# Substitutions in a minibinder against a sigma-70 factor

The target is the RNA polymerase sigma-70 factor from Tetrasphaera japonica.

Target sequence: MGSASAVTVYRSGHAYTAATLGRDVTRLGATAGLHPLTSDTPTTGPIGTAKGAWACATALGVPSDARLVVDVATFAGKPAAILRVETSTGSVAYAVKRSCTTGSPGLLAGPAIVG

Starting binder sequence: MSEEEKLKAKEMRRMYFEFQIILVKKLGSESPKARKLFREALRLYQKKDKKALRKFVLNFLKNN

Predicted complex (target, then binder):
């Protein structure tokens, strides 16, 4: 499992689609007024915790030395989580069901190249 | 879990992730061909079938 300190979680309210996934995910951490959730902020499920994010990322094949940026959002009009995965060889994004976890990734879209 | 099992899991995960990057770069993320290949590779990865996954990846590289 990867490091908890490598996980940043947002709840942007943004509506992602398969066509815009890689572009739109760049907004996380680069948009004025959009701030990551703190440990005191309620989440909409385990995906918004470091442990849950890593369970999901591992199910998707993400290396343990990656950094994860999670946005609790919507995808194609459905509740979802967006994972931006940052590695030394590049960054990709996935859209998953919020129930994404070990053995059950619930993949909705991606990997998509970030940018 | 043995050190050998940890190494196998780490190798399989790295191979799978690298394959995802190669596939997206060659075919894009949303074509029907790409989606079919992503789903099959994910299925093999979830089954922890390293041998089958390696064969799948090598076959893709040979034909693309």
């Amino acid at each position: 499992m990867g490091s908890a300190s490598a996980v940043t979680v947002y709840r942007s309210g943004h509506a992602y689609t398969a066509a815009t996934l890689g572009r739109d995910v760049t907004r996380l951490g680069a948009t004025a007024g959009l701030h990551p959730l703190t440990s005191d902020t309620p989440t909409t499920g385990p995906i918004g915790t470091a442990k849950g994010a890593w369970a999901c990322a591992t199910a998707l094949g993400v290396p343990s030395d990656a950094r994860l940026v999670v946005d609790v959002a919507t995808f194609a009009g459905k509740p979802a989580a967006i994972l931006r995965v940052e590695t030394s060889t590049g960054s990709v994004a996935y859209a998953v069901k919020r129930s994404c976890t070990t053995g059950s990734p619930g993949l909705l879209a991606g990997p998509a190249i970030v940018g | 879990m043995s050190e050998e099992e940890k190494l196998k899991a780490k190798e399989m995960r790295r191979m799978y992730f690298e394959f995802q990057i190669i596939l997206v770069k060659k075919l894009g993320s949303e074509s029907p061909k790409a989606r079919k290949l992503f789903r099959e590779a994910l299925r093999l990865y979830q089954k922890k079938d390293k041998k089958a996954l390696r064969k799948f990846v090598l076959n893709f590289l040979k034909n693309n």

All structures and changes in binding described here come from computation, not experiment.

## The binder's loop and flanking helices

Q: S29, in the binder's loop, rests against target A112. What does S29K do?

A: It is predicted to be very damaging, so the starting design remains the current lead. K29 still touches target A112. Binder R14 gains a salt bridge to target D65, while binder R35 loses its hydrogen bond to the target G110 backbone. A long side chain may suit this loop poorly.

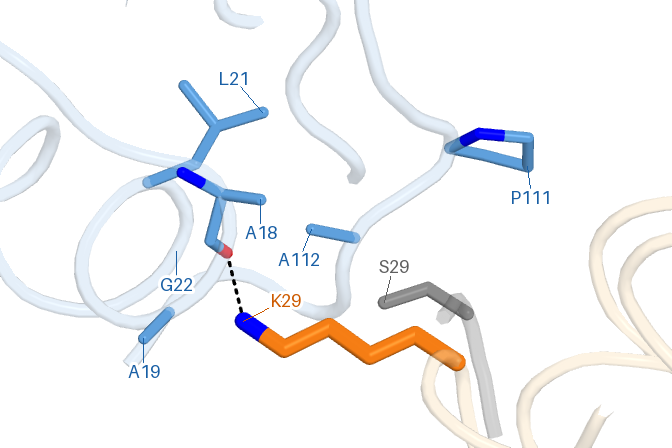
S29K near target P111 and A112, with the old side chain gray, the new one orange and target residues blue. Dashes in these pictures mark polar contacts in a single prediction; the text counts only contacts that most of the models share.

Q: Binder L42, on helix 2, lies against target P105 and L107. How does L42F fare?

A: It ranks higher and becomes the current lead. F42 keeps both partners, and its broad ring probably covers this nonpolar patch better. Elsewhere, binder R13, R14 and I21 gain contacts, while E30 and Q46 lose some.

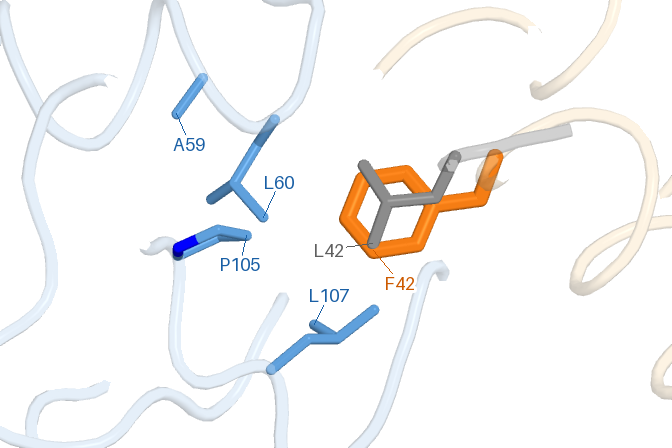
L42F beside target A59, L60, P105 and L107.

Q: Binder R13 touches target T58, G61 and V62 and hydrogen-bonds to the V62 backbone, while binder F42 covers target P105 and L107. What follows from R13I/F42L?

A: The modelled interaction gets weaker. I13 meets target G61 and P63, but its side chain cannot hydrogen-bond, and L42 only grazes its patch. Undoing L42F probably contributes, so the cost of R13I alone is unknown.

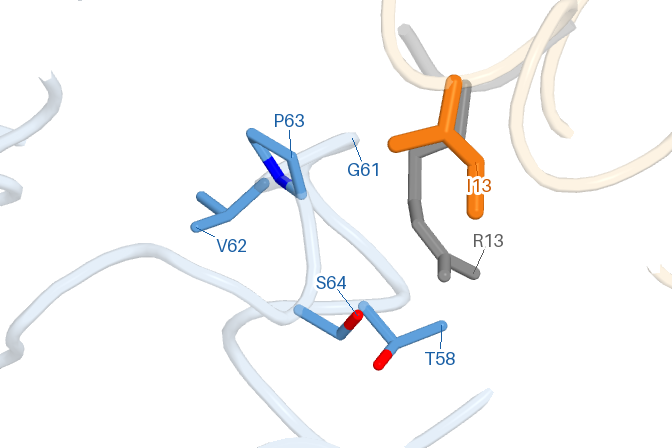
R13I beside target T58, G61, V62 and P63.

## The aromatic patch and backbone contacts

Q: Binder F17, on helix 1, nestles among target G61, V62, P63, V85, T87 and V92. Binder S29 touches target A112 and hydrogen-bonds to the I113 backbone. What happens with F17V/S29L?

A: The design ranks far lower and cannot be placed reliably on the target. Losing the ring is a plausible cause, though this pair does not separate the two substitutions.

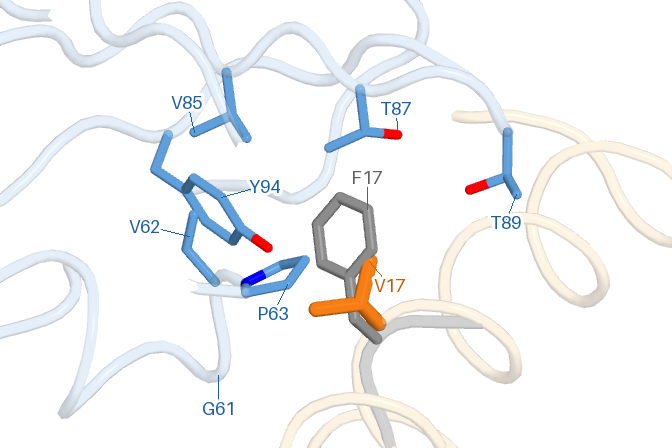
F17V laid onto the earlier design's pose, near target P63, V85 and T87.

Q: Binder R35, on helix 2, hydrogen-bonds to the backbone of target G110. What is the effect of R35S?

A: The modelled interaction gets much weaker. S35 makes no lasting contact with the target. Serine may be too small for this helical site, although the contacts do not establish that the lost bond is the cause.

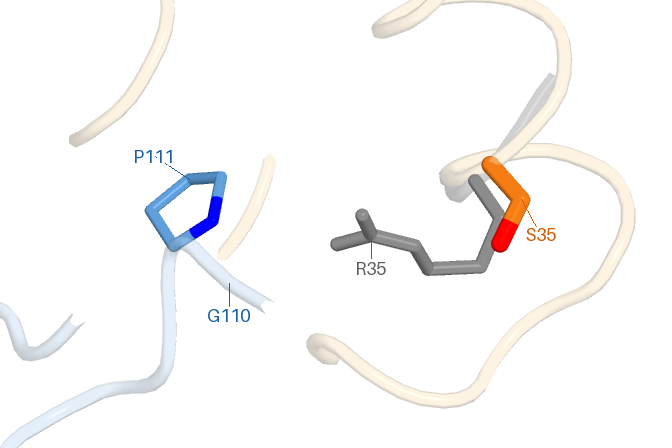
R35S beside target G110 and P111.

Q: Binder Y16, on helix 1, leans on target G61. Where does Y16N rank?

A: Far lower. N16 only brushes target L60 and G61, and binder R13 loses its contact with target T58 and its bond to the V62 backbone. Glycine leaves the backbone exposed, and a flat ring likely covers it better than a small amide.

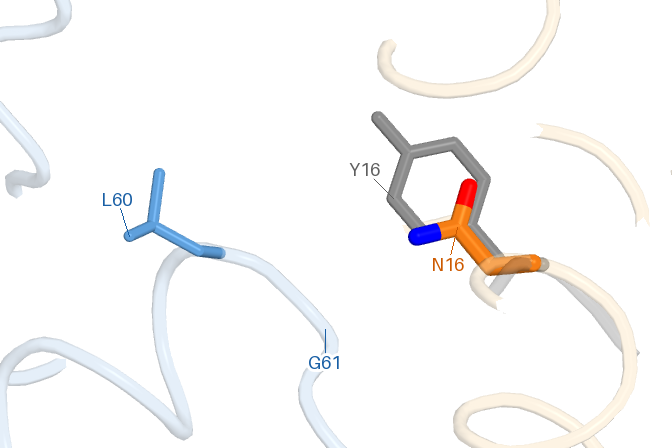
Y16N beside target L60 and G61.

Q: Binder F17 occupies the patch around target P63 and V85, and binder I21 touches target G90. What does F17Y/I21L do?

A: It is predicted to be damaging. Y17 hydrogen-bonds to the target G90 backbone but leaves G61 and V62. L21 touches target T89 and G90, and binder E18 also bonds to T89. The added polar contacts may not repay the cost of fitting a hydroxyl into a largely nonpolar site, though L21 could also be responsible.

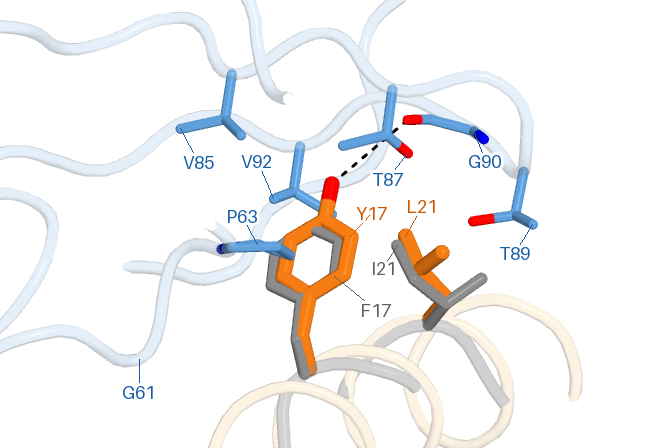
F17Y/I21L among target P63, V85, T89, G90 and V92.

Q: Binder F17 reaches from target G61 across to V92. What does F17V do on its own?

A: The predicted damage is severe, and no dependable bound arrangement emerges. This substitution is thus enough to disrupt the model without S29L, probably because valine is too short to fill the space left by the ring.

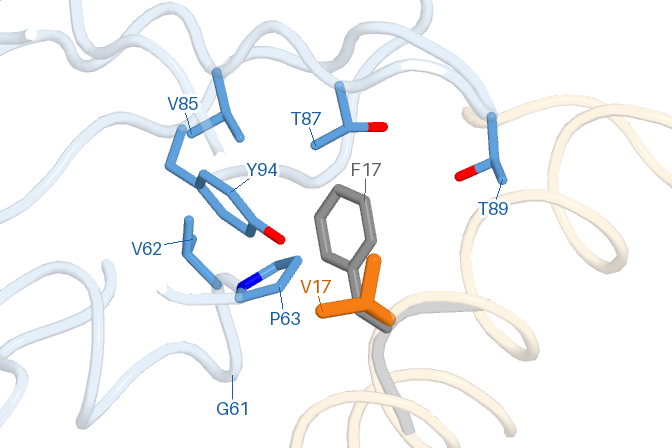
F17V superimposed on the earlier design's pose, near target G61, V62, P63 and V85.

## Along helix 1 and the rim

Q: Binder I21 touches target G90, and binder E30, in the loop, skims target A18 and A19. How does I21F/E30Y compare with the current lead?

A: It ranks lower. F21 spreads over target T89, G90, V92 and I113, and Y30 hydrogen-bonds to the backbone of target A18 and A19. Binder F17 loses target V62, which may matter, but the mostly richer contacts do not readily explain the result.

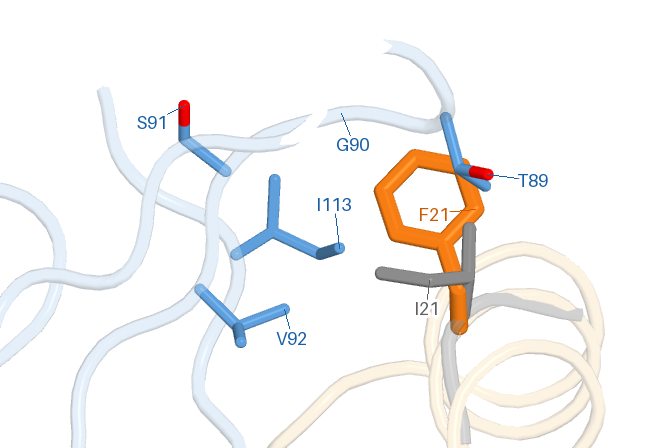
I21F beside target T89, G90, V92 and I113.

Q: Binder F17 sits against target P63, V85 and their neighbours. Binder Q20 hydrogen-bonds to target Y94 and the L60 backbone, and touches P111. What comes of F17W/Q20N?

A: A much weaker modelled interaction. W17 keeps the old ring's partners and adds target Y94, while N20 retains only the Y94 bond. The shorter amide probably cannot bridge to target L60, though tryptophan's bulk may also cost something.

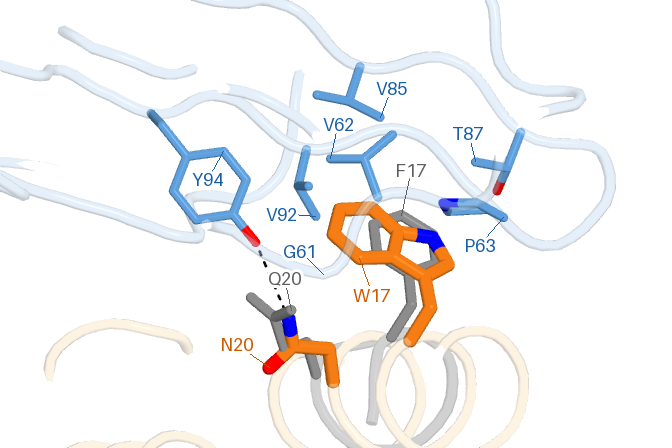
F17W/Q20N among target P63, V85, V92 and Y94.

Q: Binder K25 lies just within reach of target T89 and I113, as binder Q46 does of target P105. What does K25Y/Q46F bring?

A: The design ranks far lower. Y25 meets target I113, and F46 meets target A59, G103 and P105, but binder F42 loses target L107. F46 may crowd its neighbour, although neither substitution is tested alone.

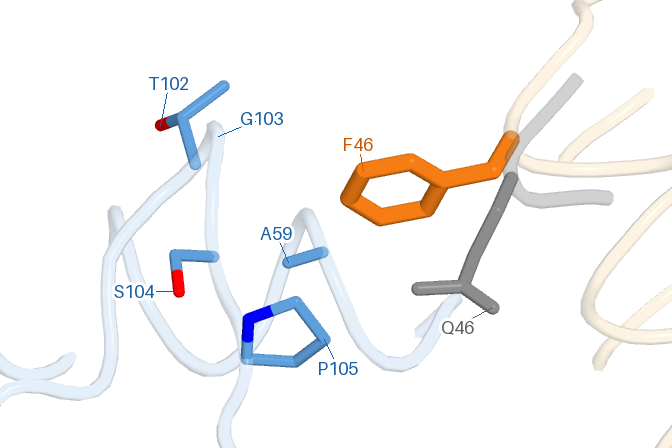
Q46F beside target A59, G103 and P105.

Q: Binder Y16 rests on target G61, and binder I21 on target G90. How does Y16F/I21V fare?

A: It is predicted to be advantageous and becomes the current lead, with F42 retained. F16 covers target L60 and G61, V21 makes only glancing contact, and binder Q20 settles against target Y94. The hydroxyl at position 16 appears dispensable, and less bulk at 21 may help the helix sit closer, but either substitution could supply the gain.

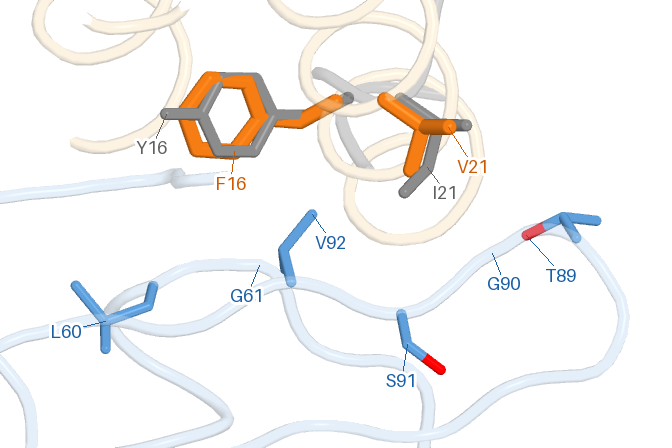
Y16F/I21V near target L60, G61, T89, G90 and V92.

Q: Binder F16 now covers target L60 and G61, while binder S29 touches target A112. What happens with F16Q/S29L?

A: The design ranks far lower, and its position on the target is uncertain. This echoes both Y16N and S29K, so removing the ring, enlarging the loop residue or both could be responsible.

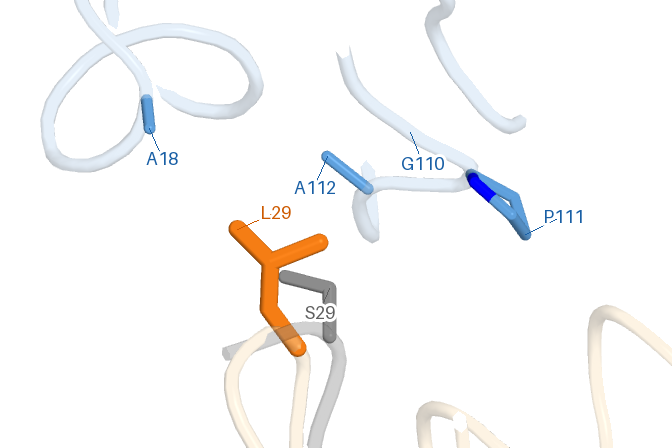
S29L near target A18, G110, P111 and A112.

## The target's loops at T89 and P111

Q: Binder R35 still hydrogen-bonds to the target G110 backbone. What does R35Q do?

A: It is predicted to be tolerated, and the current lead stays as it is. Like serine, glutamine makes no steady target contact, so the lost bond alone seems not to explain R35S. Glutamine's greater length or stronger helix preference may matter, though the two substitutions are made in different leads.

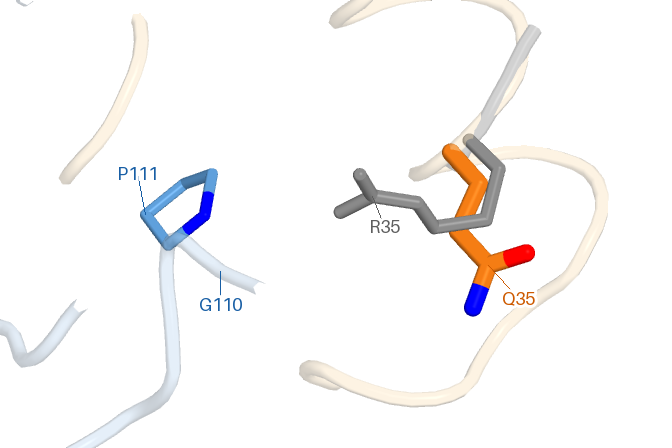
R35Q beside target G110 and P111.

Q: Binder E18, on helix 1, grazes target T89. Where does E18S rank?

A: About level with the current lead, which keeps E18. S18 has no persistent partner on the target, and there is probably little interaction to lose here.

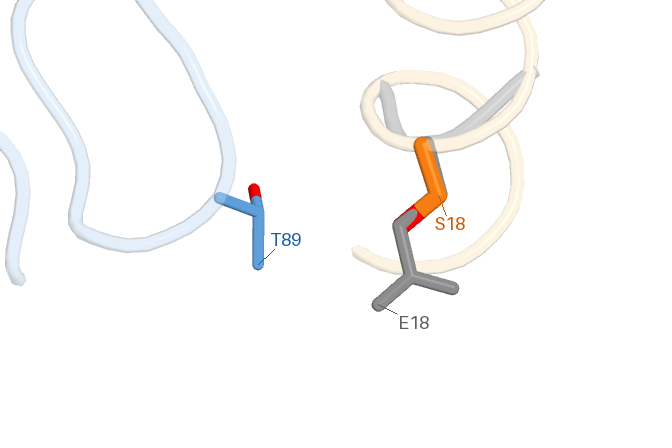
E18S beside target T89.

Q: Binder V24, on helix 1, lies against target P111 and I113. What is the effect of V24I?

A: The modelled interaction is essentially unchanged, and V24 stays. I24 keeps both partners and adds target A112, suggesting that this nonpolar surface has room for an extra carbon but offers little reward for it.

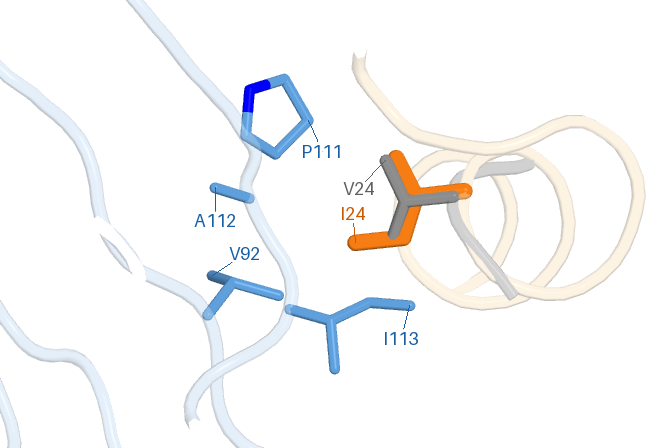
V24I beside target P111, A112 and I113.

## The whole interface

The best design overall carries Y16F/I21V/L42F. It ranks far higher than the start, and its interface is predicted with confidence.

Final binder sequence: MSEEEKLKAKEMRRMFFEFQVILVKKLGSESPKARKLFREAFRLYQKKDKKALRKFVLNFLKNN

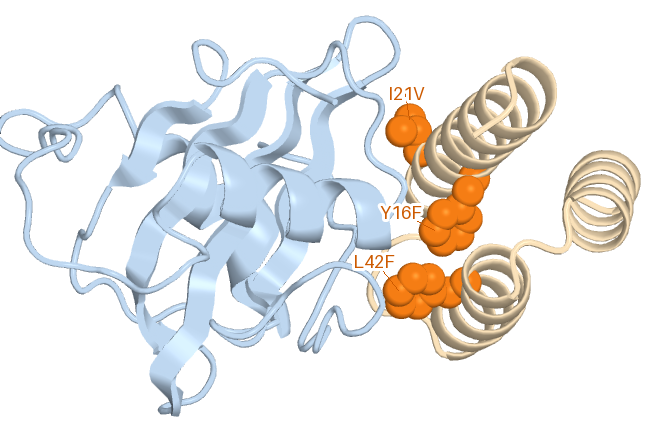
The final complex, with the target pale blue, the binder pale orange and the Y16F/I21V/L42F side chains as orange spheres.

## What this target wants from a binder

The predictions favor phenylalanine at three binder positions: 16 over target L60 and G61, 17 in the patch around target P63, V85 and V92, and 42 against target P105 and L107. Binder F38 and Y45 also contact the target but are never varied.

Around these rings, the favored designs keep binder R13 and Q20, whose long polar side chains reach the target backbone, although each is changed only as part of a pair. They also keep a small serine at binder position 29, and accept valine or isoleucine at 21 and 24, glutamate or serine at 18, and arginine or glutamine at 35.

The predictions argue against removing the binder's ring at 16 or 17, and against lysine at 29 or serine at 35. Paired substitutions that enlarge F17 or add aromatics at the rim also rank lower, so extra contacts alone are a poor guide to predicted binding.